Q: Which surface of the target does this binder cover? The target is the ferric iron reductase FhuF from Bacillaceae, and the binder is a 65-residue minibinder.

Target sequence: MSLPFVQKQSEQIEATNLILPETCEAYIHKLGKAIDSPSLLVSASQFSKWYARAFACRALKLQTTDGKCIDVSLEKTIIHIDSAGDKWKQEIELLSRKPITASWDETIYKVFCDHLTPIWRTLNEITKIPMPTLWENTAVRVFSLYEKAFAKNADMKFRDQLNKDLHYLVYEASGELFGETSNPLYPFYTGDAGTRRRKTCCFYYKTGEGNYCTACPKVCEKS

Starting binder: MIFDDDDDDDGNIILFLYALLDDEDGDGEYVYVYVVTFEGGATDEEIEKARQEYRALVEERRRRQ

The predicted pose of the binder on its target:
């Protein structure tokens, strides 16, 4: 039984293929064509921005709202790319057991150590994109989710919970939960939302549809 | 369950669908998560059509479980 799409059936890969260098490289190369990217490194940067937001968002929110962990194993995750027409579209599907009550540490471990971090390491290996770039791409998405997207229309109780959980993610969670020696989000949590500047370039401006991101370190002056 | 991503000024819309799938005993053994990113944004009509299509996918999966 094939897995139905919202729009149409097109290319799909299991996320397990993103930790295998050859299949990851083939996927990132194909993505690069779709976004008019000049290199695998630029393509990897853009992929990590989209995947981190799309993949981590629901799992983190579920922990915040319900105190529950969802099994986000690589083998349960399918990624689809649809480039029909003049737009690019990414779809992620996950079919997993019902979420269970769990600690923040378990959710962080399953989202990062067991899923995102192995993919980031494979991207680093095949494209030479620096790990700090991948982690800042990730951090910016997590911060934006907690400070902006989840907080939109949130009541005071939920906003308090969001603040507590972001604090935990950035200041309390150990690096080992992210598969790193130290917490990889903390170095990028500088200033308030809206004034925070990136330490690394995300390379969005090098794509055909891209422009300088709002926090780009390569832009000295933004009027 | 819809929010947009204006953080990097990319103009993308990200839709999230989260649904429980029951087994034959009806106790909800599985969760189906579906995330769609619309490059360059989406109209309200496109968003509602996508939501309706995802509801149909959830119902189809419930029948196959």
């Amino acid at each position: 039984m094939s897995l139905p799409f919202v729009q149409k059936q097109s290319e799909q890969i299991e996320a397990t293929n993103l930790i295998l260098p050859e299949t990851c490289e083939a996927y990132i190369h194909k993505l690069g064509k779709a976004i008019d990217s000049p290199s695998l490194l630029v393509s990897a940067s853009q992929f990590s921005k989209w995947y981190a937001r799309a993949f981590a968002c629901r799992a983190l929110k579920l922990q915040t709202t319900d105190g529950k962990c969802i099994d986000v194993s690589l083998e349960k995750t399918i990624i689809h790319i649809d480039s029909a027409g003049d737009k690019w579209k990414q779809e992620i599907e996950l079919l997993s057991r019902k979420p269970i009550t769990a600690s923040w540490d378990e959710t962080i471990y399953k989202v990062f150590c067991d899923h995102l971090t192995p993919i980031w390491r494979t991207l680093n290996e095949i494209t030479k994109i620096p790990m700090p770039t991948l982690w800042e791409n990730t951090a910016v998405r997590v911060f934006s989710l907690y400070e902006k997207a989840f907080a939109k229309n949130a009541d005071m109780k939920f906003r308090d919970q969001l603040n507590k959980d972001l604090h935990y993610l950035v200041y309390e969670a150990s690096g080992e939960l992210f598969g790193e020696t130290s917490n990889p989000l903390y170095p990028f949590y500088t200033g308030d939302a809206g004034t925070r500047r990136r330490k690394t370039c995300c390379f969005y401006y090098k794509t055909g549809e891209g422009n300088y991101c709002t926090a780009c370190p390569k832009v000295c002056e933004k009027s | 369950m819809i929010f947009d991503d204006d953080d990097d000024d990319d103009g993308n819309i990200i839709l999230f669908l989260y649904a429980l799938l029951d087994d034959e005993d009806g106790d909800g053994e599985y969760v189906y998560v579906y995330v769609v990113t619309f490059e360059g944004g989406a109209t309200d009509e496109e968003i509602e059509k996508a939501r309706q299509e995802y509801r149909a996918l959830v119902e189809e999966r419930r029948r196959r479980q």

A: It covers an exposed strand and a basic patch. The binder's third strand pairs with the target's backbone from about Q90 to K98, while its aspartates meet target K49 and R141. Every structure and outcome here is a prediction, with no measured affinity behind it.

Q: What comes of Y to L at position 30, E to L at position 53 and L to I at position 57?

A: Computed binding goes down. Binder Y30 lies against target S96 and R97, and helix residues E53 and L57 both touch target V6. The variant has no reliable placement, and no single substitution can be blamed.

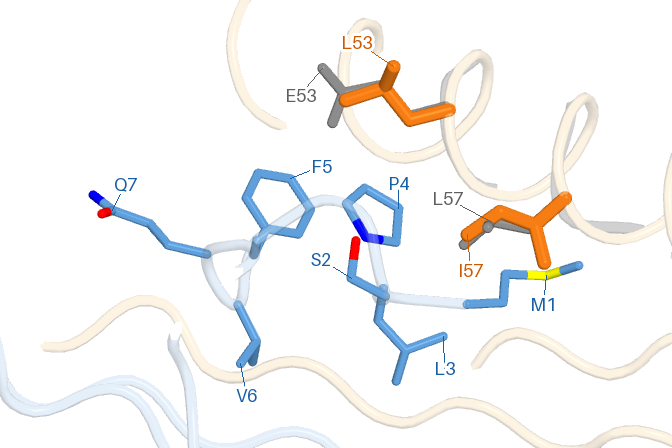
Positions 53 (E to L) and 57 (L to I) appear with old side chains gray, new ones orange, and target residues, including F5 and V6, blue. Only one of the repeated predictions is pictured each time, with dashes for its possible hydrogen bonds; the description keeps to bonds found in a majority of the models.

Q: And F to L at position 38?

A: It is predicted to be harmful. Binder F38, on the third strand, only grazes target K89, and the variant's pose is uncertain, so contacts do not explain the loss.

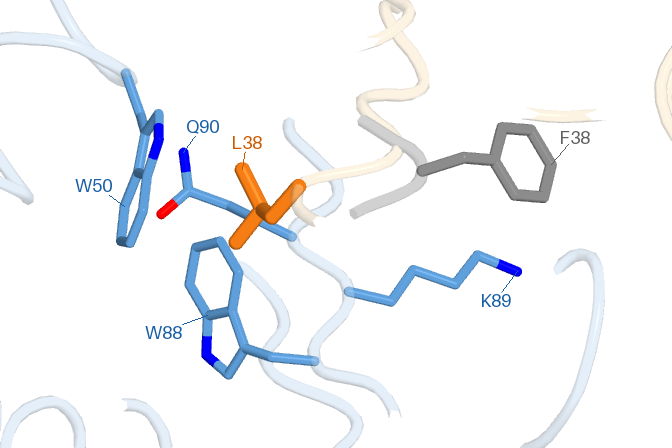
F to L at position 38 is overlaid on the earlier pose, near target W88 and K89.

Q: What about E to Y at position 29?

A: That design is inferior by the score. Binder E29, on the third strand, shares a backbone hydrogen bond with target K98. No dependable pose emerges, but losing an acid beside a lysine may be the cost.

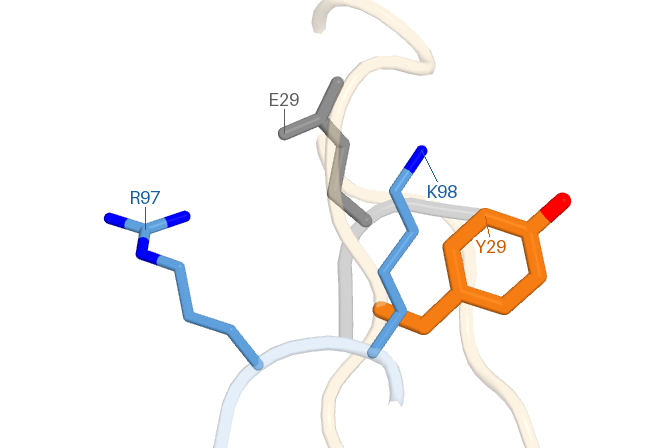
E to Y at position 29 is shown with target R97 and K98.

Q: How do L to W at position 21 and V to Y at position 33 fare?

A: Together they are predicted to be damaging. Binder L21 brushes target L95, while V33 pairs with and rests against target L94. Larger rings might crowd the paired strands, though the variant cannot be placed with confidence.

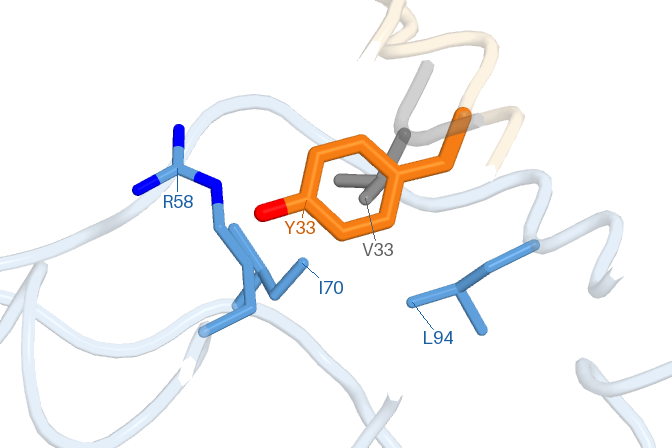
V to Y at position 33 is drawn among target R58, I70 and L94.

Q: What does Y to S at position 54 do?

A: It sends computed binding down and leaves the pose unresolved. This helix residue has no lasting target contact, so its ring may instead support the binder's own fold.

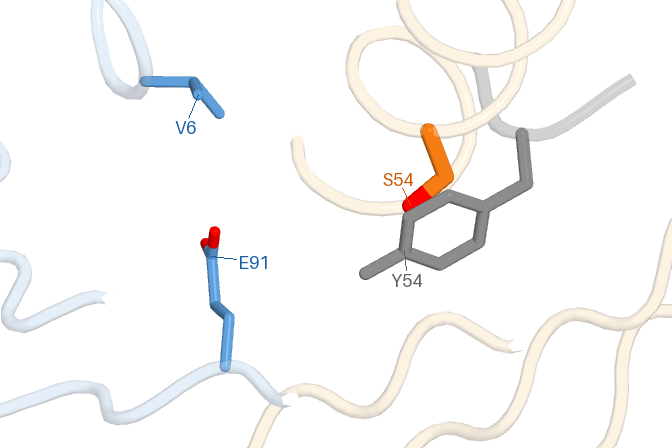
Y to S at position 54 appears with target V6 and E91.

Q: And E to F at position 29?

A: This is predicted to be harmful, so the starting design remains the current lead. Like tyrosine, phenylalanine removes the charge beside target K98, and the model is too uncertain to show whether the backbone bond survives.

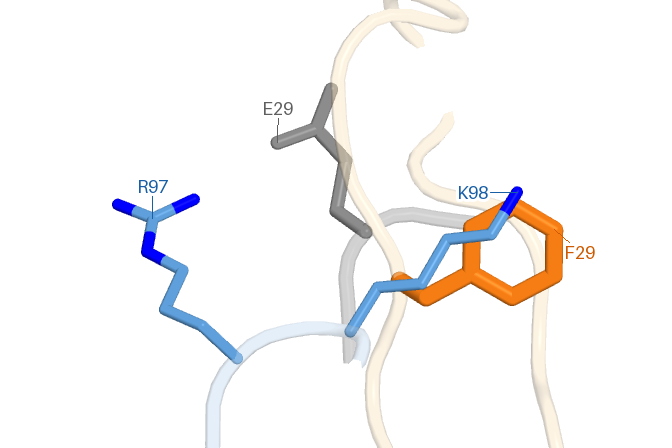
E to F at position 29 is overlaid on the earlier pose, beside target R97 and K98.

Q: What follows from D to E at position 6, E to W at position 53 and Y to F at position 54?

A: The design is superior by the score and becomes the current lead. Binder E53 touches target V6, whereas W53 lies on target L3 and F5, nonpolar partners that suit an indole. Binder E6 newly grazes target R53, and position 54 still has no stable contact. The binder shifts, gaining packing on target A54 and I92 but losing a backbone bond to Q90. The credit belongs to the group.

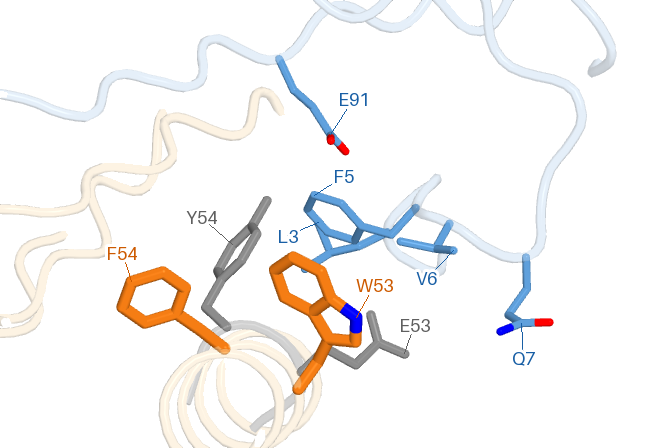
E to W at position 53 and Y to F at position 54 appear with target L3, F5 and V6.

Q: How about E to K at position 29 with R to H at position 61?

A: Computed binding goes down sharply, with no trustworthy pose. In the current lead, binder E29 forms a salt bridge with target K98, and binder R61 forms one with target E93. Reversing one charge and largely removing the other probably breaks both.

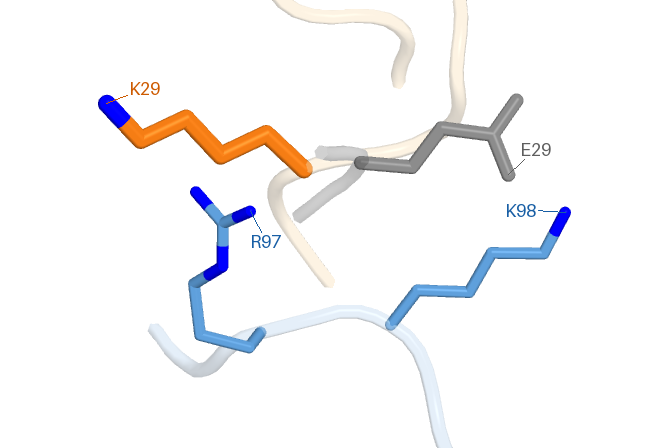
E to K at position 29 is drawn beside target R97 and K98.

Q: And E to D at position 29?

A: It is predicted to be damaging. Aspartate keeps the charge but is shorter, so reach toward target K98 may matter too, although there is no reliable pose to confirm it.

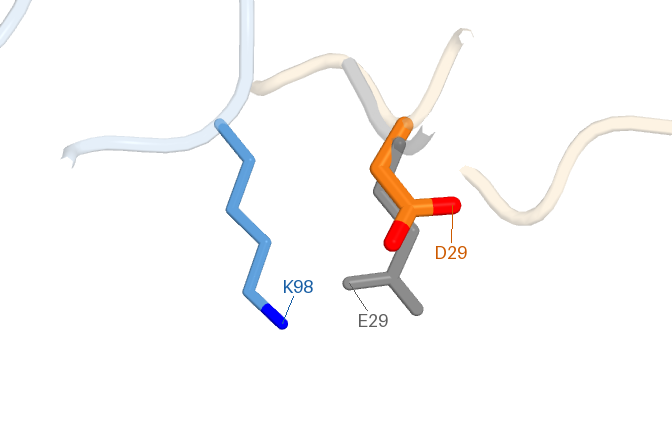
E to D at position 29 is shown with target K98.

Q: What happens with G to P at position 28?

A: It is predicted to be highly advantageous, and this design becomes the current lead. The loop residue merely trades a light touch on target R97 for one on K98. Binder V31 gains packing on target K98 while some other packing disappears. Contacts hardly explain so large a gain; proline may stiffen the loop leading into the pairing strand.

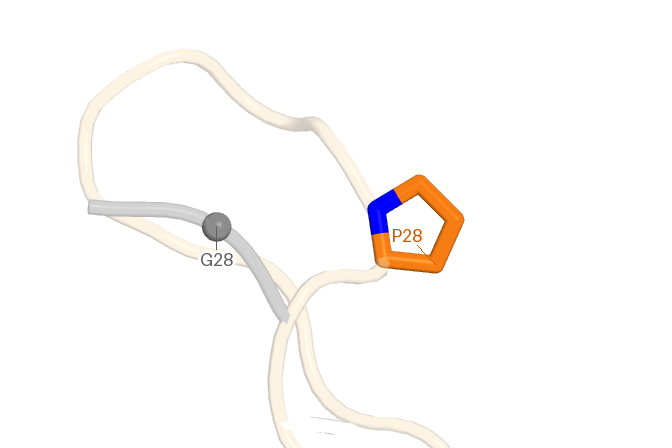
G to P at position 28 is shown with the old binder overlaid on the new pose and no target residue close enough to draw.

Q: What of D to E at position 7 with E to F at position 39?

A: The pair is far inferior by the score. Binder D7 only skims target R53 and K148, and E39 skims target K89. With the variant's placement unsettled, these faint contacts offer no explanation.

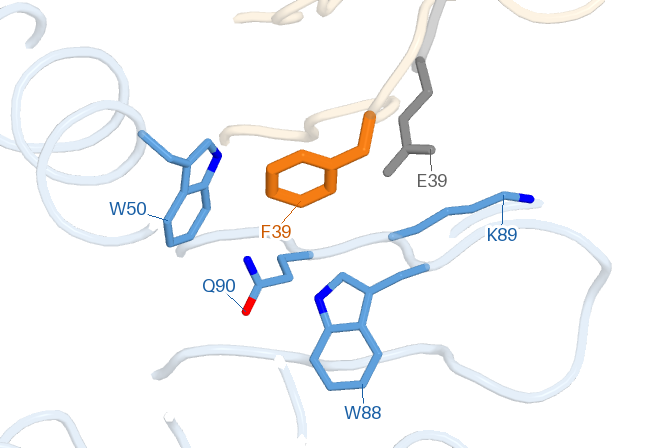
E to F at position 39 appears near target W50, W88, K89 and Q90.

Q: And E to F at position 39 alone?

A: Computed binding goes down, though less steeply, suggesting that the substitution at position 7 adds harm. The new ring reaches from its loop to target W50, W88, K89 and Q90, and binder T37 regains its backbone bond, while V35 loses packing on target I92. The added contacts do not account for the decline.

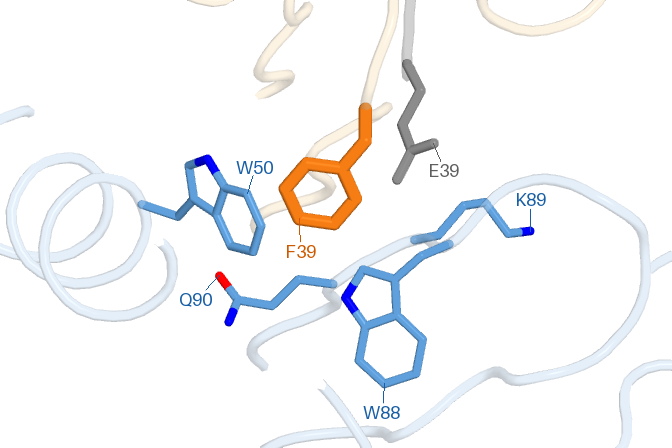
E to F at position 39 is drawn with target W50, W88, K89 and Q90.

Q: How do Y to F at position 18 and L to I at position 20 compare?

A: They are predicted to be very harmful. On the binder's second strand, Y18 leans on target R58 and L20 just reaches target K98. The lost hydroxyl or altered branching could matter, but no firm pose is available to show how.

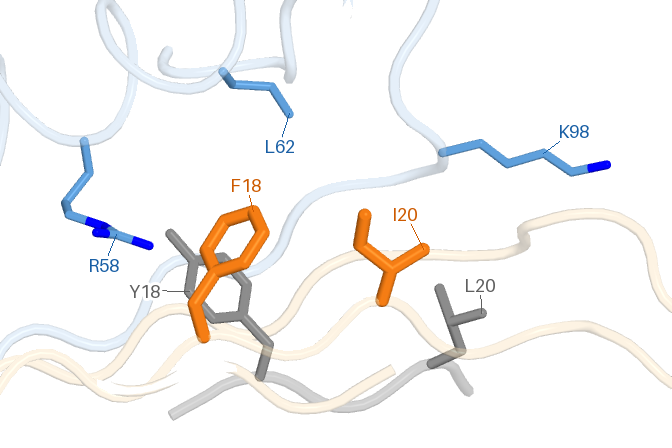
Y to F at position 18 and L to I at position 20 appear with target R58, L62 and K98.

Q: What about D to Y at position 10 and N to D at position 12?

A: That design is inferior by the score. Binder D10, in a loop, forms salt bridges with target K49 and R141. Tyrosine stays against target Y204 but replaces those bridges with a hydrogen bond to K49. Position 12, previously unengaged, gains a hydrogen bond involving the backbone with target R53, perhaps too little compensation.

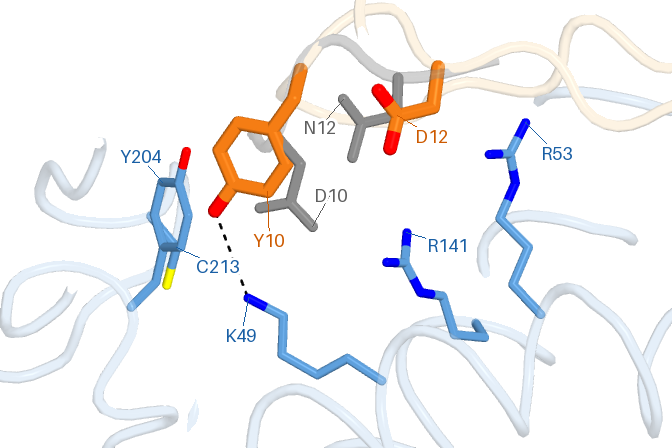
D to Y at position 10 and N to D at position 12 are shown with target K49, R53, R141 and Y204.

Q: And E to F at position 39 with W to R at position 53?

A: Computed binding goes up, making this the current lead. Binder W53, by now without a steady contact, gives way to an arginine that forms a salt bridge with target E91. The pose shifts, and where binder E39 only grazes target K89, F39 nestles among target L31, I35, W50, I81 and W88 and bonds to the W88 backbone. Since F39 alone lowers predicted binding, the arginine may enable a pose that buries the ring more fully.

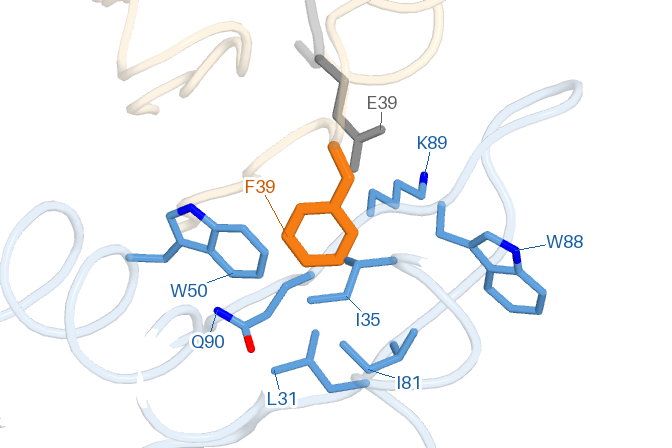
E to F at position 39 is drawn among target L31, I35, W50, I81 and W88.

Q: What results from D to V at position 7 and Y to A at position 34?

A: They are predicted to be severely damaging. Valine forfeits the salt bridge that binder D7 now makes with target R53. Alanine only brushes target I92 and E93, whereas binder Y34 hydrogen-bonds to target E91 and covers E91 and E93. The binder moves, rearranging its salt bridges and losing the backbone bond to target K98. Either substitution could be responsible.

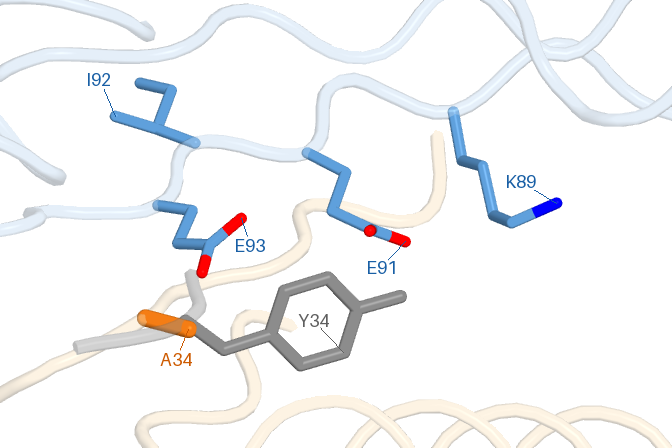
Y to A at position 34 appears with target K89, E91, I92 and E93.

Q: Which design is best overall?

A: The one carrying E6, P28, F39, R53 and F54 in the binder. It is far superior to the start by the score, and its interface is modelled with confidence.

Final binder: MIFDDEDDDDGNIILFLYALLDDEDGDPEYVYVYVVTFFGGATDEEIEKARQRFRALVEERRRRQ

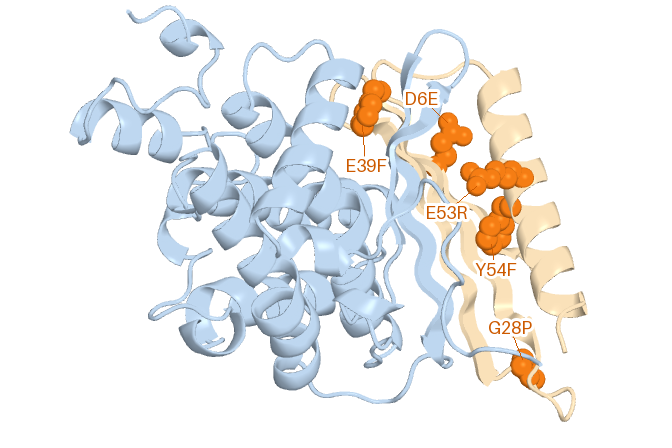
The final complex shows the target in pale blue and the binder in pale orange, with side chains that differ from the start as orange spheres.

Q: What does this target want from a binder?

A: The predictions favor a strand paired along target Q90 to K98, with valines at binder positions 31, 33 and 35 and tyrosines at 32 and 34 facing target E93 and E91. They favor proline at 28, and glutamate at 29 over aromatic, basic or shorter residues. Aspartates at 5, 7, 9 and 10 match the target's basic patch. Phenylalanine at 39 suits the hydrophobic pocket around target W50 and W88, but is predicted to be helpful only alongside arginine at binder position 53.

They disfavor designs that give up salt bridges, shrink the binder's rings at 34, 38 or 54, or enlarge 21 and 33 together. Even conservative substitutions, such as the pair at 18 and 20, can lower computed binding, and extra contacts alone do not ensure a gain.